Scientist: What is the target, and where does the binder sit on it?

Colleague: The target is an acetyltransferase. The site spans a patch of strands and loops and the helix near its N-terminus. The complexes discussed here are computer models, so both the structures and the binding outcomes are predictions, not measurements.

Scientist: The target sequence is MKSQMNLGTKAYEQIEKIVPINQKLVQELNTGVHSGDEVRQTVSQIINEKIDPSTEIRLPFWTDFGRNLHIGKNVFINSGSMFTDMGGIYLGDNVLIGPNVTIASVNHRIDPEQRRHLDLKSVYIHDNAWIGSNVTVIPGVVIGENSIVGAGAVVTKNVPANTIVGGVPAQIIRTIKGEN

The starting minibinder is EVTWRLELTRVRIGSSKIIINAKLIKTDENGDEESMQGTPKNLREEWKALLAEAFGEDSEEYKEYTALFDKYRQ

What happens with binder Glu33 to Ala? The glutamate sits on the third strand and only grazes target Gln4.

Colleague: The predicted effect is negative, so the starting design remains the current lead. Alanine brushes target Met1 and Gln4, while binder Asn21 and Lys23 lose contacts with the target's N-terminus. The cost may therefore be indirect.

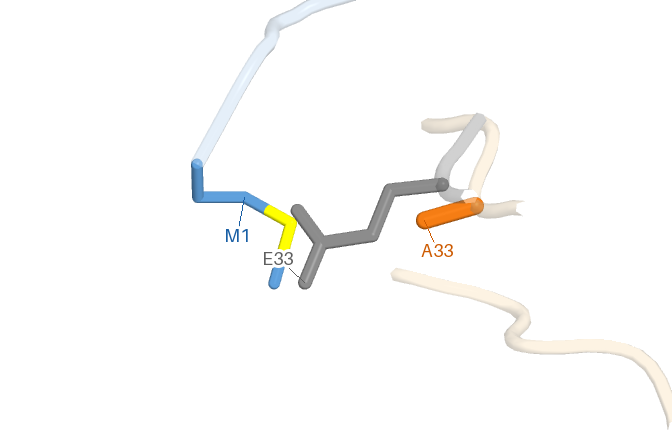
Glu33 to Ala near target Met1, with the old side chain gray, the new one orange and target residues blue. In every panel, a dashed line is a polar contact in that particular model; the text counts only contacts that most of the models share.

Scientist: On the same strand, Met36 rests against target Met5, Ala11 and Ile15. What about Met36 to Leu?

Colleague: Predicted binding is reduced. Leucine keeps only Ile15, and binder Glu34 loses its hold on target Asn6. Methionine's longer, flexible chain probably spans this hydrophobic patch better.

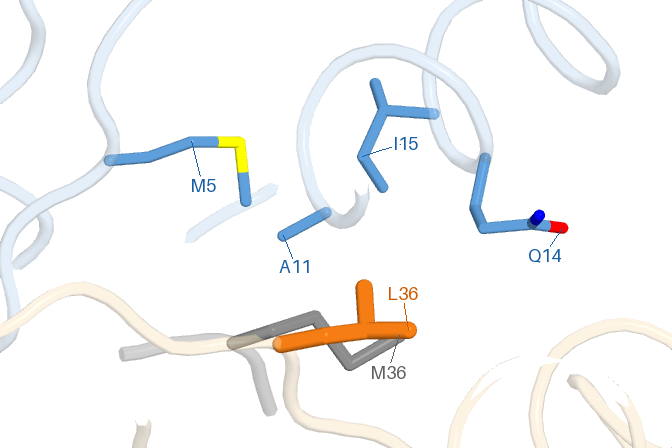
Met36 to Leu with target Met5, Ala11, Gln14 and Ile15.

Scientist: Glu46, in the binder's helix, lies against target Gln14 and Ile18. How does Glu46 to Leu fare?

Colleague: It is a poorer predicted binder. Leucine meets target Ala11, Gln14 and Ile15, but binder Ile13 leaves target His70 and binder Gln37 loses its hydrogen bond to target Gly87. The new packing may come at the expense of the fit elsewhere.

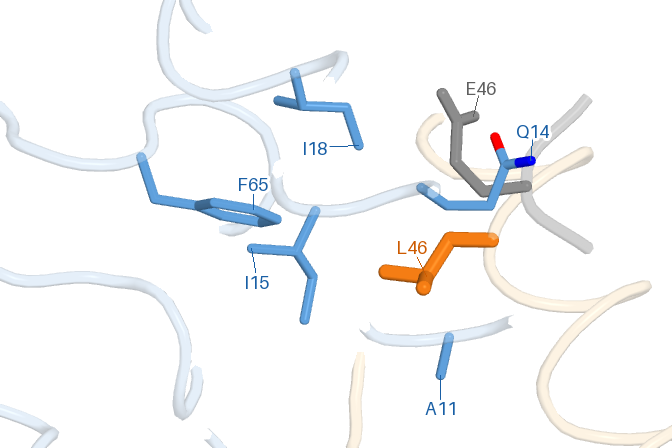
Glu46 to Leu with target Ala11, Gln14, Ile15, Ile18 and Phe65.

Scientist: Arg12, on the first strand, forms a salt bridge with target Asp127. And Arg12 to Tyr?

Colleague: Predicted binding is essentially unchanged, and the mutation is not kept. Tyrosine finds no stable contact, and binder Ser15 loses a hydrogen bond to target Asp93. The salt bridge seems dispensable, perhaps because water competes for such charges.

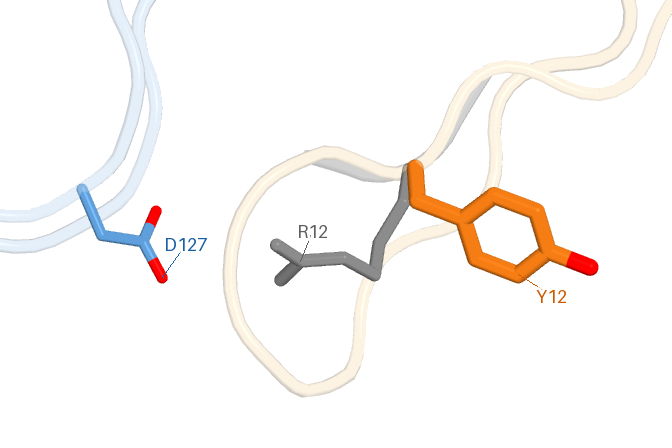
Arg12 to Tyr with target Asp127.

Scientist: The binder's loop residue Gly14 skims target Gly92, Asp93 and Asp127. What does Gly14 to His do?

Colleague: It is predicted to be strongly deleterious. No reliable binding arrangement emerges, so there are no contacts to interpret. The loop may lack room for a ring, or need a backbone shape that glycine adopts most easily.

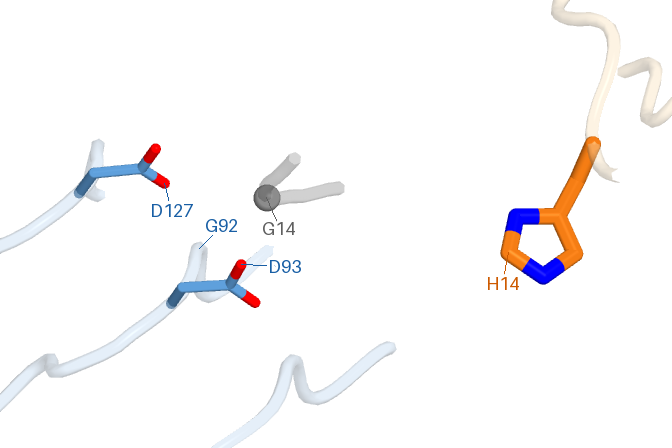
Gly14 to His, laid onto the earlier design's pose, with target Gly92, Asp93 and Asp127.

Scientist: Ile19, on the second strand, sits against target His70 and Tyr90. How about Ile19 to Leu?

Colleague: Predicted binding is improved, and this design becomes the current lead. Leucine touches the same rings. Binder Met36 gains packing on target Phe65, Gln37 on Gly87 and Glu46 on Ile15, though some contacts with the target's N-terminus and Arg67 go. Moving the side-chain branch outward may let the binder settle more snugly.

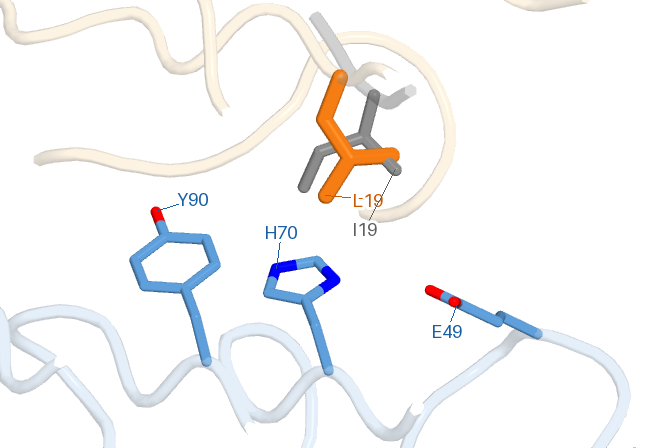
Ile19 to Leu with target Glu49, His70 and Tyr90.

Scientist: Further along, Asn21 hardly reaches target Tyr90. What comes of Asn21 to Arg?

Colleague: The mutation is predicted to impair binding relative to the new lead. Arginine does form hydrogen bonds with target Ser122 and Tyr124, so the contacts don't explain the result. Immobilizing and dehydrating a long, charged chain may cost more than the bonds return.

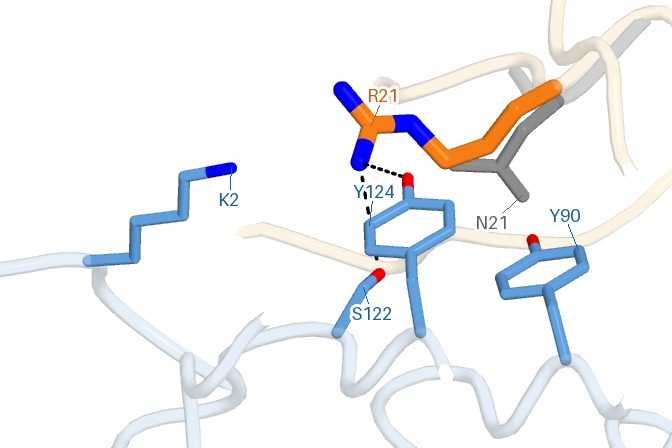
Asn21 to Arg with target Lys2, Tyr90, Ser122 and Tyr124.

Scientist: Ile13, on the first strand, also leans on target His70 and Tyr90. What about Ile13 to Ser?

Colleague: The predicted effect is strongly negative. Serine only grazes those rings and their neighbors, and the packing gained with Leu19 disappears. A small polar group probably cannot replace the hydrophobic cover.

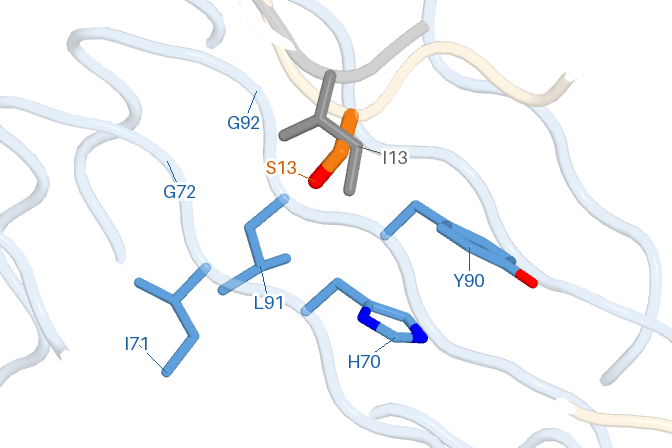
Ile13 to Ser with target His70, Ile71, Gly72, Tyr90, Leu91 and Gly92.

Scientist: Ala49, in the binder's helix, has no consistent target contact. And Ala49 to Phe?

Colleague: That is predicted to be neutral, so the current lead stands. The ring lies against target Lys10, Ala11 and Gln14, but this partly polar surface apparently offers it little reward.

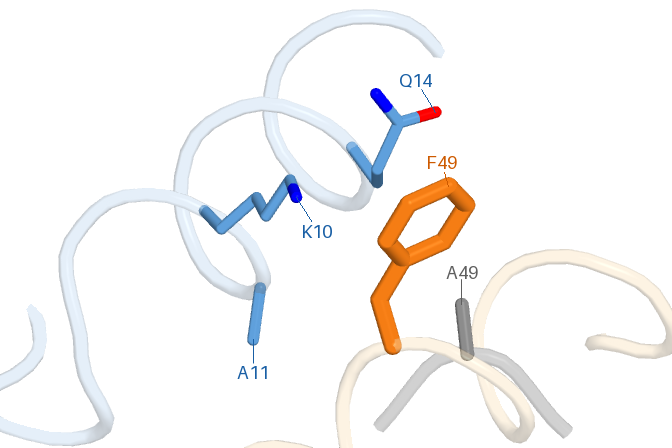
Ala49 to Phe with target Lys10, Ala11 and Gln14.

Scientist: Leu43, in the loop before that helix, nestles against target Phe65 and Arg67. How does Leu43 to Trp do?

Colleague: Predicted binding is reduced. Tryptophan adds target Ile15, Ile18 and Asn68, hydrogen bonding to the last, but the binder shifts. Its Ile13 leaves target His70, Met36 leaves Phe65, and Asn42 loses a bond to the Arg67 backbone. The large ring seems to displace existing contacts.

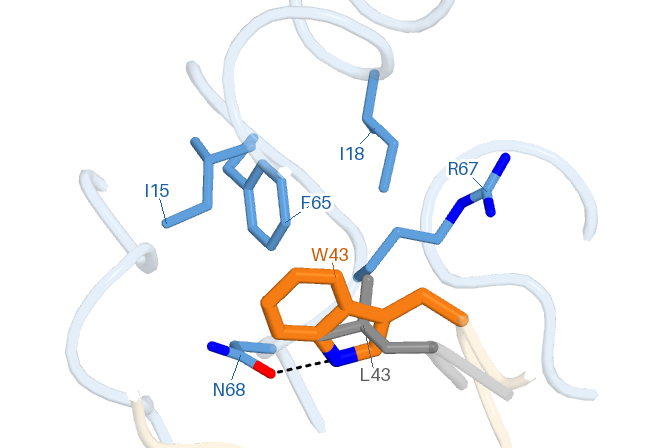
Leu43 to Trp with target Ile15, Ile18, Phe65, Arg67 and Asn68.

Scientist: Helix residue Leu50 covers target Ala11. What happens with Leu50 to Asp?

Colleague: It is a far poorer predicted binder, and its placement on the target becomes uncertain. A charge is probably costly against this nonpolar spot, and aspartate also tends to weaken helices.

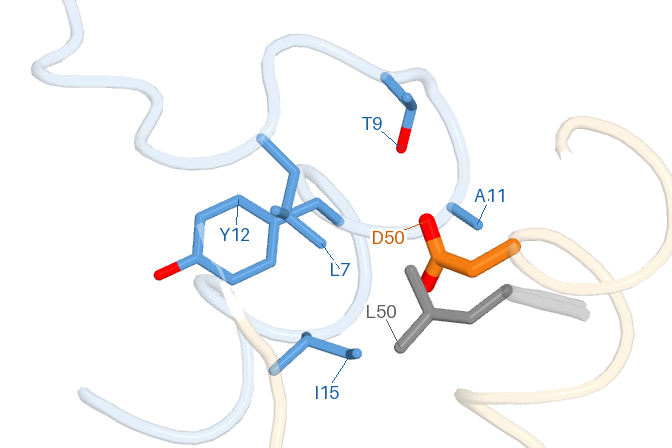
Leu50 to Asp, laid onto the earlier design's pose, with target Leu7, Thr9, Ala11, Tyr12 and Ile15.

Scientist: Back at Gly14, lightly touching target Gly92, Asp93 and Asp127, what about Gly14 to Ser?

Colleague: The predicted effect is negative. Serine packs against target Asp93 and hydrogen bonds to it, but binder Ser15 loses its own bonds there, and its backbone turns to target Asp127. Even a small side chain appears to rearrange this loop.

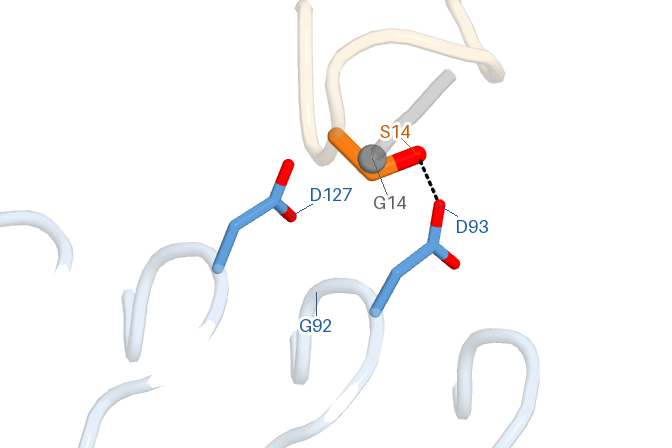
Gly14 to Ser with target Gly92, Asp93 and Asp127.

Scientist: Val11, on the first strand, contacts target Tyr90 and Tyr124. How does Val11 to Ala fare?

Colleague: It is predicted to impair binding severely. Alanine loses Tyr90 and scarcely reaches Tyr124, and binder Met36 comes off target Phe65. Valine's branches probably fill the space beside the tyrosines.

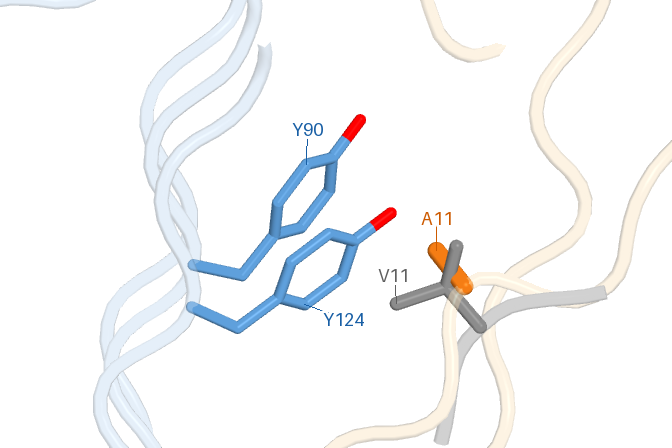
Val11 to Ala with target Tyr90 and Tyr124.

Scientist: Gln37, on the third strand, hydrogen bonds to target Ser122 and the Gly87 backbone, while its own backbone bonds to target Asn68. What does Gln37 to Ile do?

Colleague: Predicted binding is greatly reduced. Isoleucine keeps the backbone bond and rests on target Met1, Ser3 and Gly87, but the side-chain bonds vanish and the binder moves. The glutamine amide likely fixes its position in a way hydrocarbon cannot.

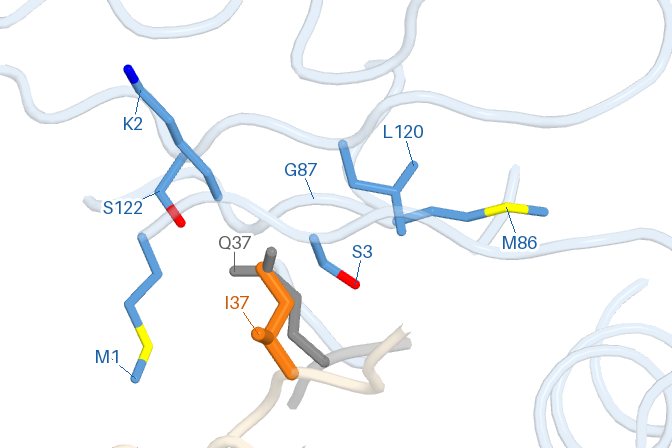
Gln37 to Ile with target Met1, Lys2, Ser3, Met86, Gly87, Leu120 and Ser122.

Scientist: And Gly14 to Tyr, where the glycine just brushes target Gly92, Asp93 and Asp127?

Colleague: The predicted effect is strongly negative, with no dependable model of the complex. Both rings tried here do more harm than serine, which suggests crowding, perhaps along with backbone strain.

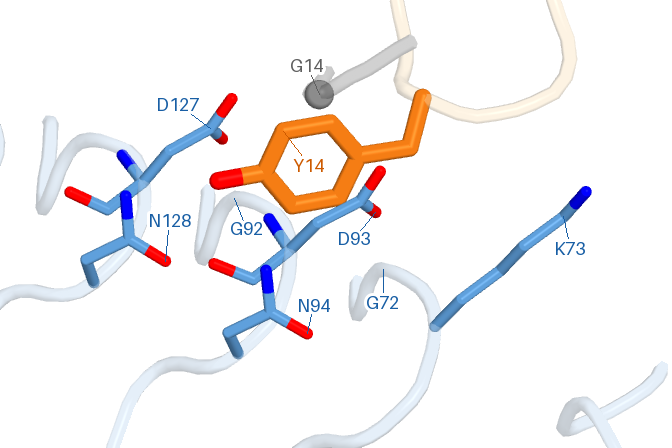
Gly14 to Tyr, laid onto the earlier design's pose, with target Gly72, Lys73, Gly92, Asp93, Asn94, Asp127 and Asn128.

Scientist: In the same loop, Ser16 touches target Lys73. What about Ser16 to Glu?

Colleague: The mutation is predicted to be deleterious. Glutamate makes no lasting contact, even with that lysine, and binder Ile13 slides from target His70 toward Leu91, Gly92 and His126. Repulsion from nearby target aspartates is one possible cause.

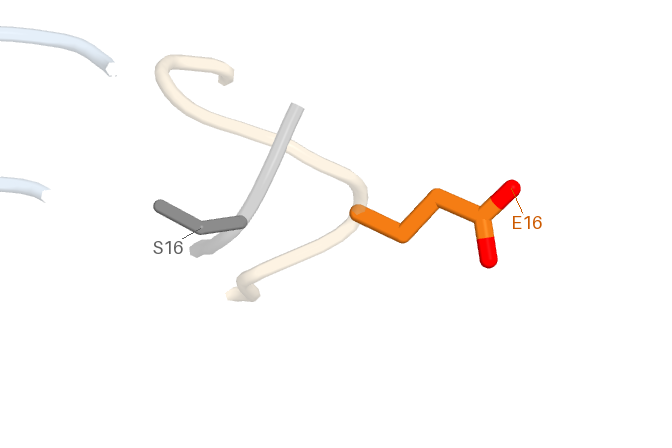
Ser16 to Glu, with the old binder laid onto the new pose and no target residue close enough to draw.

Scientist: Returning to Gln37 and its bonds to target Asn68, Gly87 and Ser122, how does Gln37 to Pro do?

Colleague: It is a much poorer predicted binder, with no trustworthy position on the target. Like isoleucine, proline lacks the side-chain amide. It also has no backbone NH and probably distorts the strand.

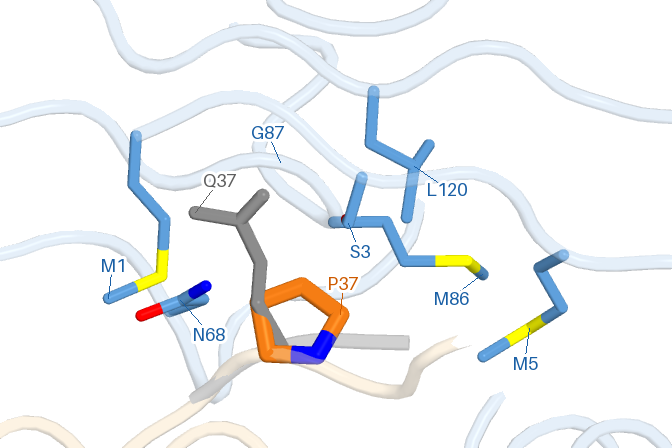
Gln37 to Pro with target Met1, Ser3, Met5, Asn68, Met86, Gly87 and Leu120.

Scientist: What about Ile13 to Val, where the isoleucine lies on target His70 and Tyr90?

Colleague: It is predicted to be beneficial and becomes the current lead. Valine retains both contacts, and elsewhere binder Glu46 loses a salt bridge with target Arg67, so the contacts don't explain the gain. Unlike serine, valine stays hydrophobic and branched, and its smaller size may fit more easily.

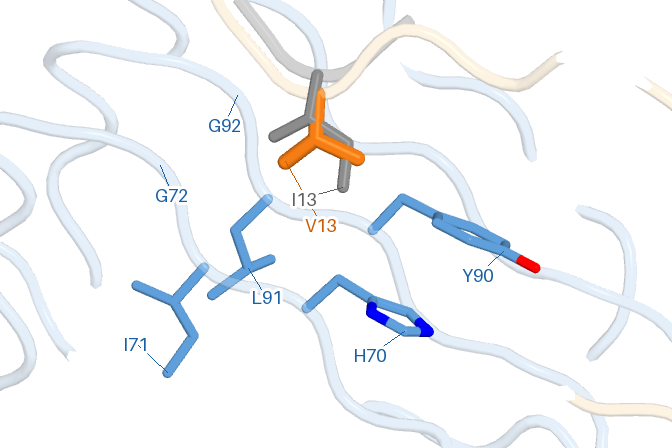
Ile13 to Val with target His70, Ile71, Gly72, Tyr90, Leu91 and Gly92.

Scientist: Which design is best overall?

Colleague: The one carrying Ile19 to Leu and Ile13 to Val. It is a far better predicted binder than the start, with a confidently modeled interface. Its sequence is EVTWRLELTRVRVGSSKILINAKLIKTDENGDEESMQGTPKNLREEWKALLAEAFGEDSEEYKEYTALFDKYRQ

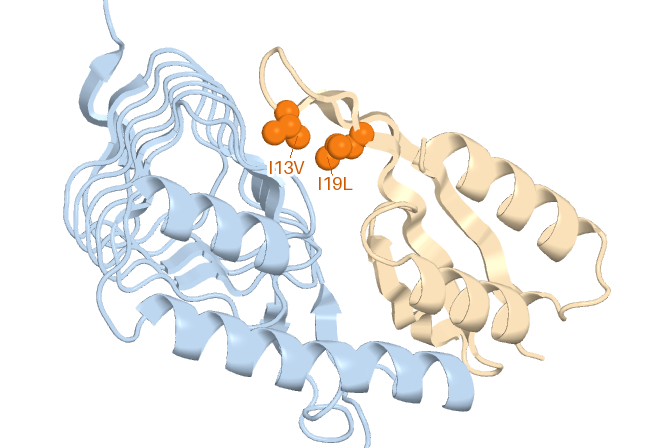
The final complex, with the target pale blue, the binder pale orange and the side chains that differ from the start as orange spheres.

Scientist: So what does this target want from a binder?

Colleague: The predictions favor closely fitted aliphatic side chains, with binder Val11, Val13 and Leu19 covering target His70, Tyr90 and Tyr124. Around the target's helix and Phe65, they favor flexible Met36, medium-sized Leu43 and nonpolar Leu50, with glutamate over leucine at binder position 46. Binder Gln37 supplies an amide for target Gly87 and Ser122, while Gly14 seems to let Ser15 bond to target Asp93. Binder positions 12 and 49 look more tolerant.

They disfavor replacing Gly14, especially with a ring, shrinking position 11 to alanine or 13 to serine, and removing the amide at 37. They also disfavor acids at 16 or 50, arginine at 21, alanine at 33 and tryptophan at 43. Throughout, preserving the overall fit is predicted to matter more than adding contacts.